Student: How does an antibody grip a surface that mixes exposed hydrophobic side chains with acidic and basic ones? It has to cover the greasy parts while finding partners for the polar groups it takes out of water. Our site is on an antibiotic biosynthesis monooxygenase from Rhodobacterales.

The target sequence is: MKYDADPASIVCLSGELLCSCTDDVAVIKDSLPEHIRLTLDEPGCLSFKVWQTDDALVWRVEESFISSLAFSHHLQRTRASAWWAATEAIPRNYRITGLETSE

The starting antibody Fv is: VH: EVQLQQSGPELVKPGASVKISCKASVNTSTLRALNWVKQSHGKSLEWIGRVSLLRGSSFYNQKFKGRVTLTVDRSSTTAHMELLSLTSEDSAVYYCGRHGYLGEISYWGQGTSVTVSS VL: DIVMTQSPAIMSASLGERVTMTCTASSSVFGEFLHWYQQRPGSSPKLWIYSVSNRASGVPGRFSGRGSGTSYSLTISSMEAEDAATYYCHQDLTSPLTFGGGTKLEIK

Predicted structure:
Amino acid sequence: MKYDADPASIVCLSGELLCSCTDDVAVIKDSLPEHIRLTLDEPGCLSFKVWQTDDALVWRVEESFISSLAFSHHLQRTRASAWWAATEAIPRNYRITGLETSE
Amino acid sequence: EVQLQQSGPELVKPGASVKISCKASVNTSTLRALNWVKQSHGKSLEWIGRVSLLRGSSFYNQKFKGRVTLTVDRSSTTAHMELLSLTSEDSAVYYCGRHGYLGEISYWGQGTSVTVSS
Amino acid sequence: DIVMTQSPAIMSASLGERVTMTCTASSSVFGEFLHWYQQRPGSSPKLWIYSVSNRASGVPGRFSGRGSGTSYSLTISSMEAEDAATYYCHQDLTSPLTFGGGTKLEIK
Repeated sequence: MKYDADPASIVCLSGELLCSCTDDVAVIKDSLPEHIRLTLDEPGCLSFKVWQTDDALVWRVEESFISSLAFSHHLQRTRASAWWAATEAIPRNYRITGLETSE
Repeated sequence: EVQLQQSGPELVKPGASVKISCKASVNTSTLRALNWVKQSHGKSLEWIGRVSLLRGSSFYNQKFKGRVTLTVDRSSTTAHMELLSLTSEDSAVYYCGRHGYLGEISYWGQGTSVTVSS
Repeated sequence: DIVMTQSPAIMSASLGERVTMTCTASSSVFGEFLHWYQQRPGSSPKLWIYSVSNRASGVPGRFSGRGSGTSYSLTISSMEAEDAATYYCHQDLTSPLTFGGGTKLEIK
């Protein structure tokens, strides 16, 4: 299967996961490796990085997908995953580009 | 269906504290967290925070951090919200609501009216 | 914080009239993170539309939602008396969760 990569169709998400305590951090550390592996295997995933910042309670998220459809498929898989079940209550501070307009 | 039963109305003096309860009628794997929302005089809705029923972790809107404590008694599936040092601006209806799988608030308690008057 | 601005704040409609109200986000919100609530006077809010366009259980087919990016709308194809209520939009993309100020819909 072949995707035509239109730079204007690329969806980028960036932001933070905001832990309240070290138990939240432990949950992320336990669940994240499988989540990264599965995400990088998704059709249309261009990049996916999640890492702990200098503030131990704050985790950075940077991800990009070839299209809004690819991003929607990512959300569907994520919401059915052990990662989501473990971390969904942890607040996110996200920003998304590539959804409003295409050039 | 999840039902959320909140404690009754509170009439309190400025400077006092209040503790509101929210009891879930069913404890299932789909009831993982509860949100708390403030509504001033039937107008704007303002998110206060969330408590995990699985781990007891509490997450706060920064506007309320330090003034509000969210806790859960997991044995009785009851969440509590405590507001400290009340002023007239805290007079509102306070709701608990189920944190839904898509982040929506899928079921709401009946609300607890708090009136702060001198 | 993402500011959610609803317009109009108050509107009236005759029975049978098509009604559209809007919700504008201060920055882009992916559609799956945008929800609507109905609140009748004296009642708690109820989930009405989730993820832009999905009706919650029991919501009449005359309600629909659409939108993307920063611009969203809720439409009632034919106003009925029971639809008189306040409608709130809500984003859960980013913390803190934020709601619009509401659109109060009255019968003309």

Tutor: The structures and outcomes here are all model predictions, so experiments might show something different. Numbering runs sequentially along each chain and follows no antibody scheme.

Student: The first round is light T94→I. Describe its predicted binding consequence.

Tutor: Decline, and a large one. In CDR-L3, light T94 lies against target N93 and Y94, hydrogen bonding to N93 and to the Y94 backbone. Isoleucine is similarly branched but has no hydroxyl, and the variant cannot be placed reliably on the target. Losing that polar group is a plausible cause. The starting design remains the current lead.

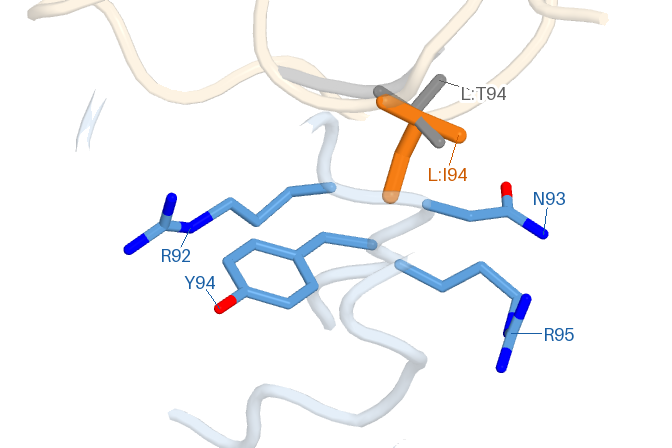
Light T94→I is laid onto the earlier design's pose, with the old side chain gray, the new one orange, and target R92, N93, Y94 and R95 blue. Only one of the repeated predictions is pictured each time, with dashes for its possible hydrogen bonds; the description keeps to bonds found in a majority of the models.

Student: Does the heavy H99→D variant lose affinity for the target?

Tutor: Yes, it is predicted to lose affinity, so it is dropped. Heavy H99, in CDR-H3, only grazes target E88. The aspartate variant has no dependable bound structure, but putting a negative charge near that glutamate probably causes repulsion.

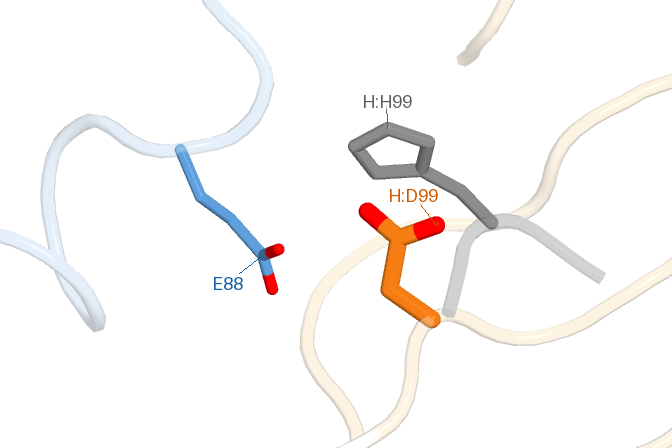
Heavy H99→D is shown with target E88.

Student: Does heavy L102→I improve complementarity at the interface?

Tutor: Yes, modelled binding improves, and this variant becomes the current lead. The CDR-H3 leucine rests against target R79. Isoleucine keeps that contact and adds a hydrogen bond from its own backbone to R79, while heavy H99 gains one to target E88. Moving the side chain's branch closer to the backbone may settle the loop into a better position.

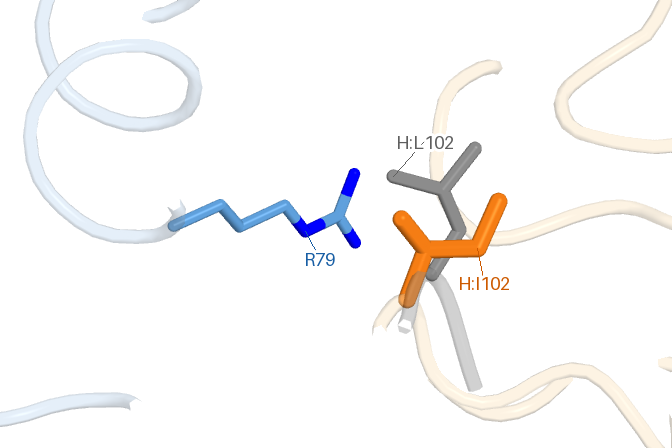
Heavy L102→I is shown with target R79.

Student: Will light F30→S let the binder engage the target more strongly?

Tutor: No, less strongly, according to the prediction. Light F30, in CDR-L1, spreads its ring across target S68, F71, S72, L75, I96 and E100. Serine only brushes F71, L75, I96 and L99, and seems too small and polar to cover this hydrophobic patch. Phenylalanine stays.

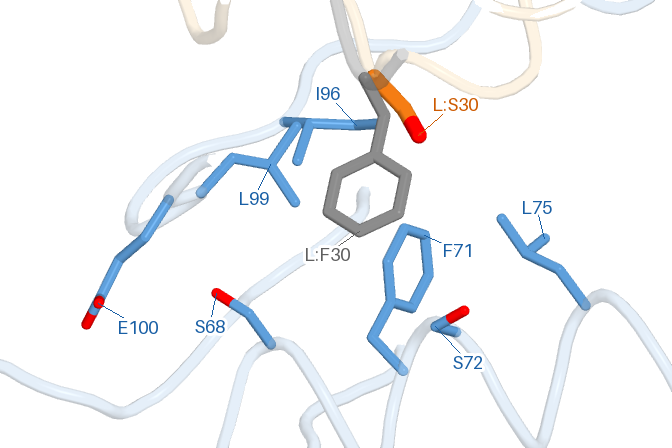
Light F30→S is shown with target S68, F71, S72, L75, I96, L99 and E100.

Student: Give a verdict on light F30→I: tighter, looser, or the same binding?

Tutor: Looser in the model, so the current lead stands. Of the ring's target partners, isoleucine retains only F71 and I96. Light F33 also trades target L75 for W84, and heavy I102 loses its backbone bond to target R79. Hydrophobicity alone apparently cannot replace the ring's reach.

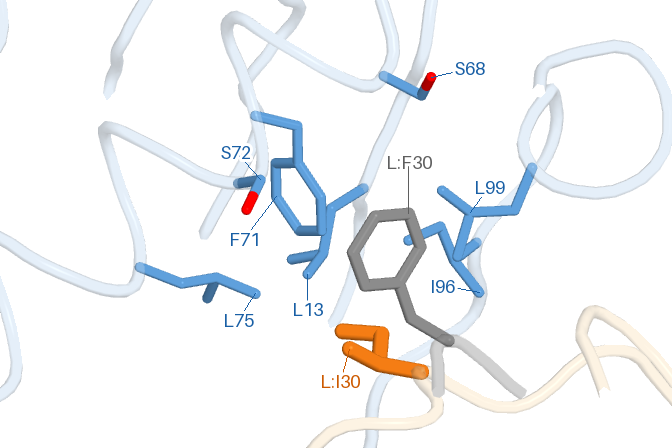
Light F30→I is shown among target residues including F71, L75, I96 and L99.

Student: What is the expected binding consequence of light T94→H?

Tutor: Decline. Histidine still touches target N93 and bonds to the Y94 backbone, but it loses threonine's hydrogen bond to N93 and its packing against Y94. Heavy Y101 also stops leaning on target W84. Taken with the isoleucine result, this suggests that a small hydroxyl-bearing side chain suits the spot. The mutation is dropped.

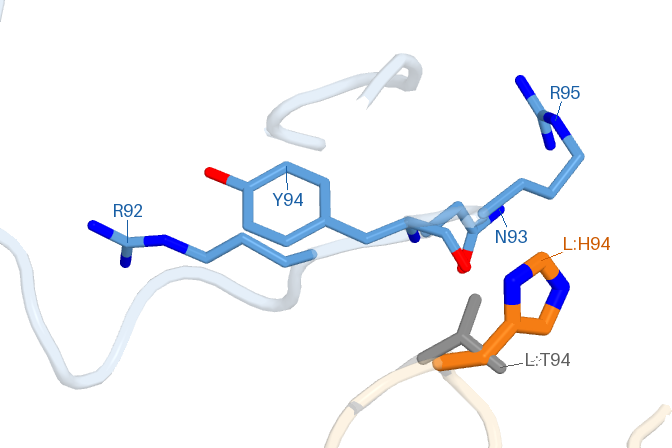
Light T94→H is shown with target R92, N93, Y94 and R95.

Student: Does the light S51→D variant lose affinity?

Tutor: No, predicted affinity is about preserved. This CDR-L2 serine has only a glancing contact with target R79. Aspartate forms a salt bridge with it, and the backbone of light E32 gains a hydrogen bond to it too. The cost of stripping water from the charges may cancel the benefit. The current lead keeps serine.

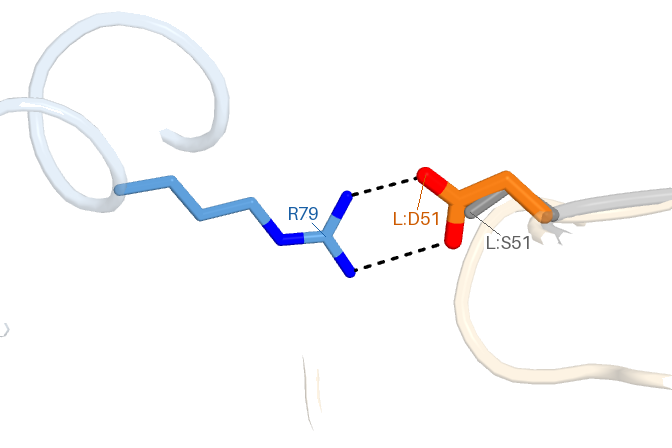
Light S51→D is shown with target R79.

Student: Does light S51→Q improve complementarity with the target?

Tutor: No, computed binding is essentially unchanged. Glutamine, though longer, skims target R79 just as serine does. With both replacements behaving much like serine, this position seems tolerant and contributes little. The mutation is not carried forward.

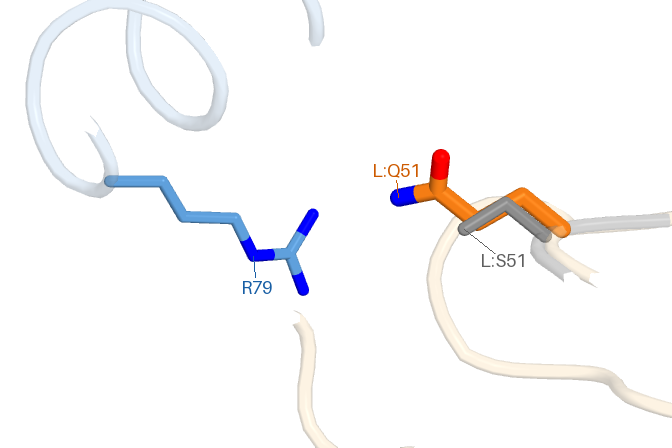
Light S51→Q is shown with target R79.

Student: Will light L93→A let the binder hold the target more strongly?

Tutor: No, it is predicted to bind far less strongly. Light L93, in CDR-L3, nestles against target Y94 and I96. The alanine variant gives no trustworthy placement, so its contacts are unknown, but a methyl group would probably leave a gap beside those large side chains. Leucine stays.

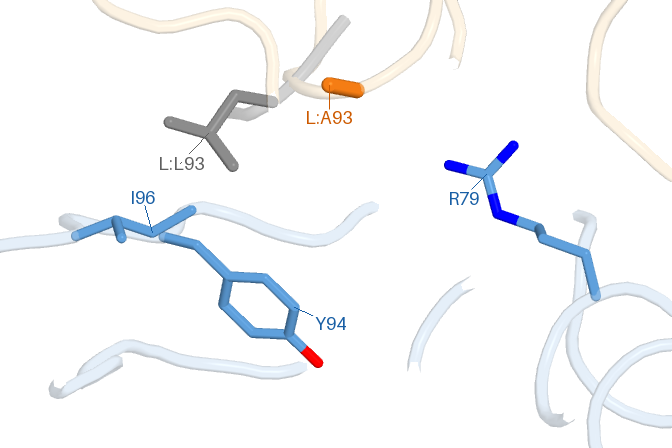
Light L93→A is shown with target R79, Y94 and I96.

Student: What is the verdict on heavy R32→Y: tighter, looser, or the same?

Tutor: Much looser, by prediction, and it is dropped. In the current lead, this CDR-H1 arginine lies against target A85, and in the starting model it also forms a salt bridge with target E88. How the tyrosine variant would sit is uncertain. Losing a flexible, positive side chain near E88 may be the problem.

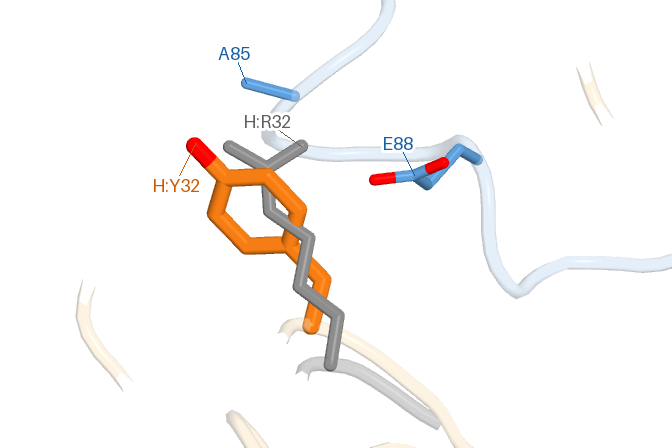
Heavy R32→Y is shown with target A85 and E88.

Student: Sum up the predicted binding consequence of light S95→K.

Tutor: Decline, a steep one. Light S95, in CDR-L3, shares a backbone-to-backbone hydrogen bond with target R92. Lysine could in principle make that bond too, so the contact alone does not explain the result, and the variant has no reliable pose to inspect. Crowding or repulsion from R92 is possible. Serine stays.

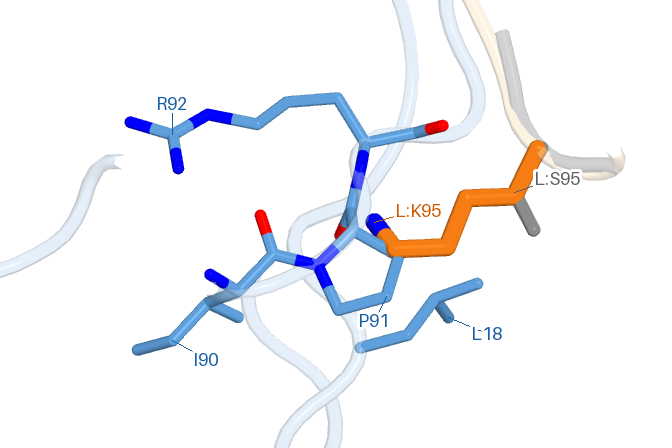
Light S95→K is laid onto the earlier design's pose, with target L18, I90, P91 and R92.

Student: Does the heavy R32→L variant lose affinity?

Tutor: Yes, a large loss is expected, so the current lead keeps arginine. Leucine might seem a fair substitute for arginine's contact with target A85, yet no convincing complex emerges. Since aromatic and aliphatic replacements both fare badly, arginine's charge or reach probably matters.

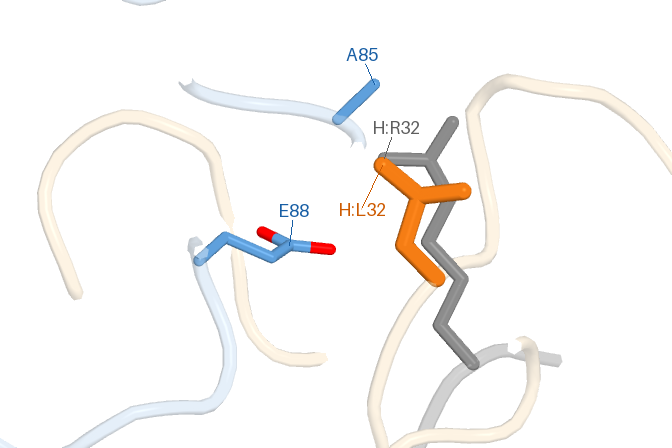
Heavy R32→L is shown with target A85 and E88.

Student: Does light F30→L improve the fit at the interface?

Tutor: No, modelled binding worsens. Leucine reaches target F71, L75, I96 and L99, but gives up S68, S72 and E100. Elsewhere, heavy Y101 gains a bond to the target A85 backbone, light E32 meets target R79, and light F33 swaps target L75 for W84. Heavy I102 loses its backbone bond to target R79, and light T94 its packing against target Y94. All three replacements at light 30 suggest a preference for the broad, flat ring, which stays.

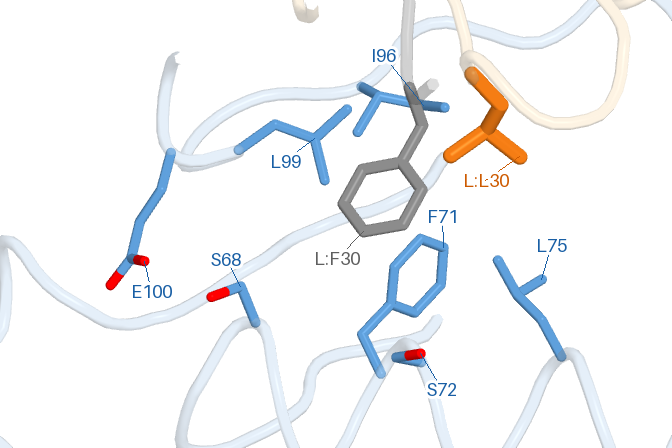
Light F30→L is shown with target S68, F71, S72, L75, I96, L99 and E100.

Student: Will light E32→D let the binder engage more strongly?

Tutor: No, far less strongly in the prediction, and it is dropped. In the current lead, this CDR-L1 glutamate rests on target L75. Aspartate keeps that contact and makes a salt bridge with target R79, but light F30 loses target I96. Perhaps pairing the shorter side chain with R79 pulls the loop off its hydrophobic footing.

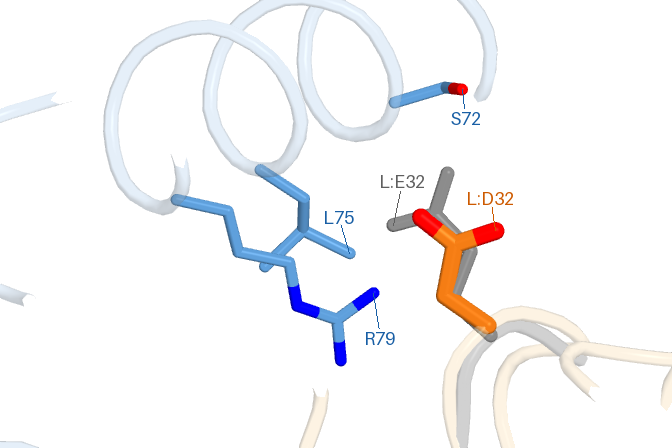
Light E32→D is shown with target S72, L75 and R79.

Student: Give a verdict on light T94→S: tighter, looser, or the same?

Tutor: Tighter, as computed, and it joins heavy I102 in the current lead. Serine keeps the contact with target N93 and the hydrogen bonds to N93 and the Y94 backbone, giving up only the packing against Y94. Unlike isoleucine and histidine, it preserves the hydroxyl. Removing the methyl may ease the fit, though the contacts do not show why binding should gain.

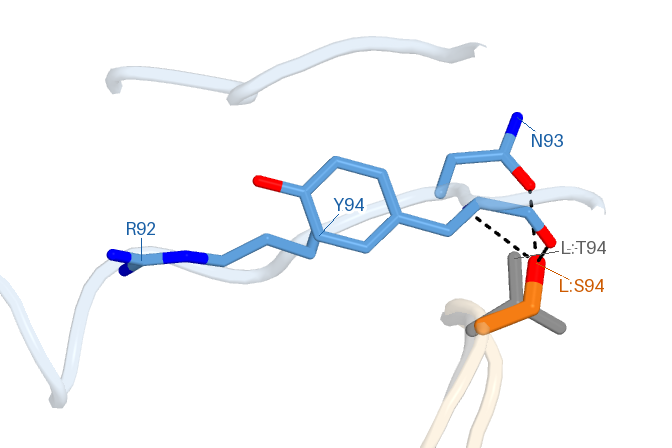
Light T94→S is shown with target R92, N93 and Y94.

Student: Describe the modelled binding consequence of heavy S57→Q.

Tutor: Decline, by a wide margin. Heavy S57, in CDR-H2, hydrogen bonds to target D24. Glutamine makes only faint contact with target S20, C21, D23 and D24, and heavy R55 loses its salt bridge to D24. The longer side chain seems to disrupt the polar network around that aspartate. Serine stays.

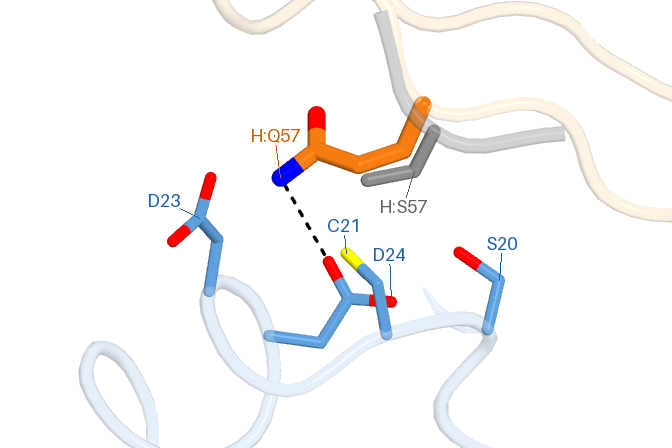
Heavy S57→Q is shown with target S20, C21, D23 and D24.

Student: Does the heavy T30→A variant lose affinity for the target?

Tutor: No, predicted affinity is about the same. Neither threonine nor alanine at this CDR-H1 position keeps in touch with the target, which probably explains the indifference. The current lead is unchanged.

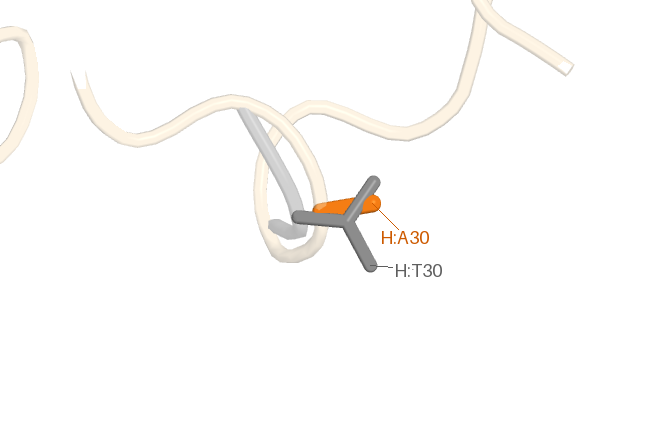
Heavy T30→A is shown, with no target residue close enough to be drawn.

Student: Does light E32→F improve complementarity at the interface?

Tutor: Yes, predicted binding improves, and the mutation is kept. Going into this round, the glutamate touches target L75 and forms a salt bridge with target R79. Phenylalanine gives up the bridge and lies against both residues, plausibly because a ring suits both leucine and arginine's long chain and flat head.

The heavy chain's contacts shift too, so the gain may not be wholly local. Heavy R32 gains packing against target A85 and E88, and heavy A33 against target A89. Heavy H99 loses a hydrogen bond to target E88, though it bonds to that residue's backbone in the new model. Heavy Y101 and I102 lose their packing against target W84 and R79, respectively.

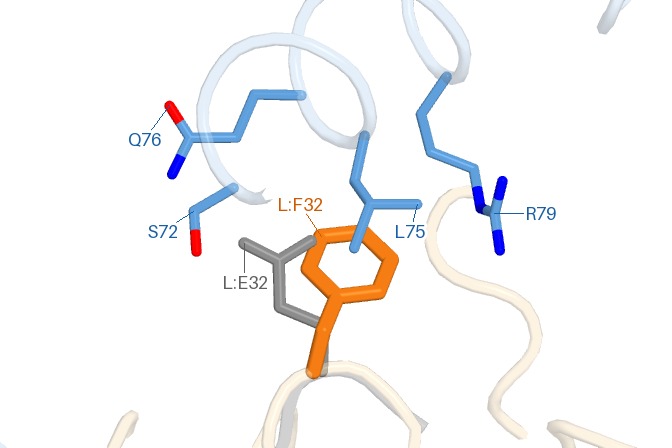
Light E32→F is shown with target S72, L75, Q76 and R79.

Student: Which design is best overall?

Tutor: The one combining heavy L102→I with light E32→F/T94→S. It is predicted to bind far better than the start, and its interface is modelled with confidence.

Its sequence is: VH: EVQLQQSGPELVKPGASVKISCKASVNTSTLRALNWVKQSHGKSLEWIGRVSLLRGSSFYNQKFKGRVTLTVDRSSTTAHMELLSLTSEDSAVYYCGRHGYIGEISYWGQGTSVTVSS VL: DIVMTQSPAIMSASLGERVTMTCTASSSVFGFFLHWYQQRPGSSPKLWIYSVSNRASGVPGRFSGRGSGTSYSLTISSMEAEDAATYYCHQDLSSPLTFGGGTKLEIK

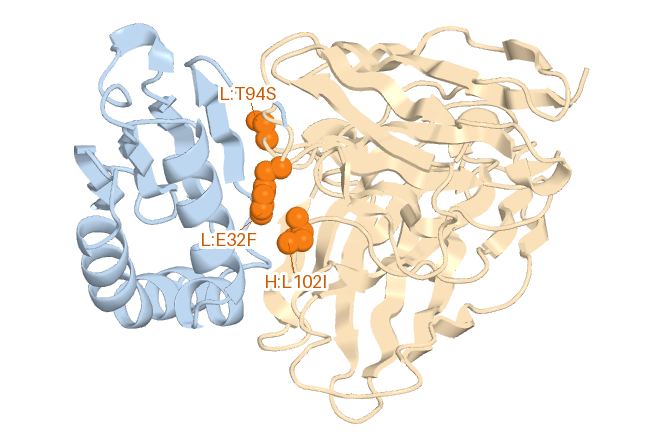
The whole final complex is shown with the target pale blue, the binder pale orange, and the side chains that differ from the start as orange spheres.

Student: What does this target want from a binder?

Tutor: The predictions favor broad hydrophobic cover over target F71, L75, Y94 and I96, supplied by rings at light 30 and 32 and leucine at light 93. Beside target R79, they prefer isoleucine to leucine at heavy 102.

At the polar spots, they favor small side chains: light S94 bonding to target N93 and the Y94 backbone, light S95 pairing backbones with target R92, and heavy S57 bonding to target D24. Near target E88, they favor keeping heavy R32 and H99. Heavy R50, R55, F59 and Y101 and light F33 also carry the modelled interface, though no round tests them.

The predictions argue against shrinking the hydrophobic anchors, putting bulky side chains at the small polar positions, replacing heavy R32 with a neutral residue, or placing an acid beside target E88. They also give no reason to chase a salt bridge to target R79, where aromatic packing from light 32 fares better.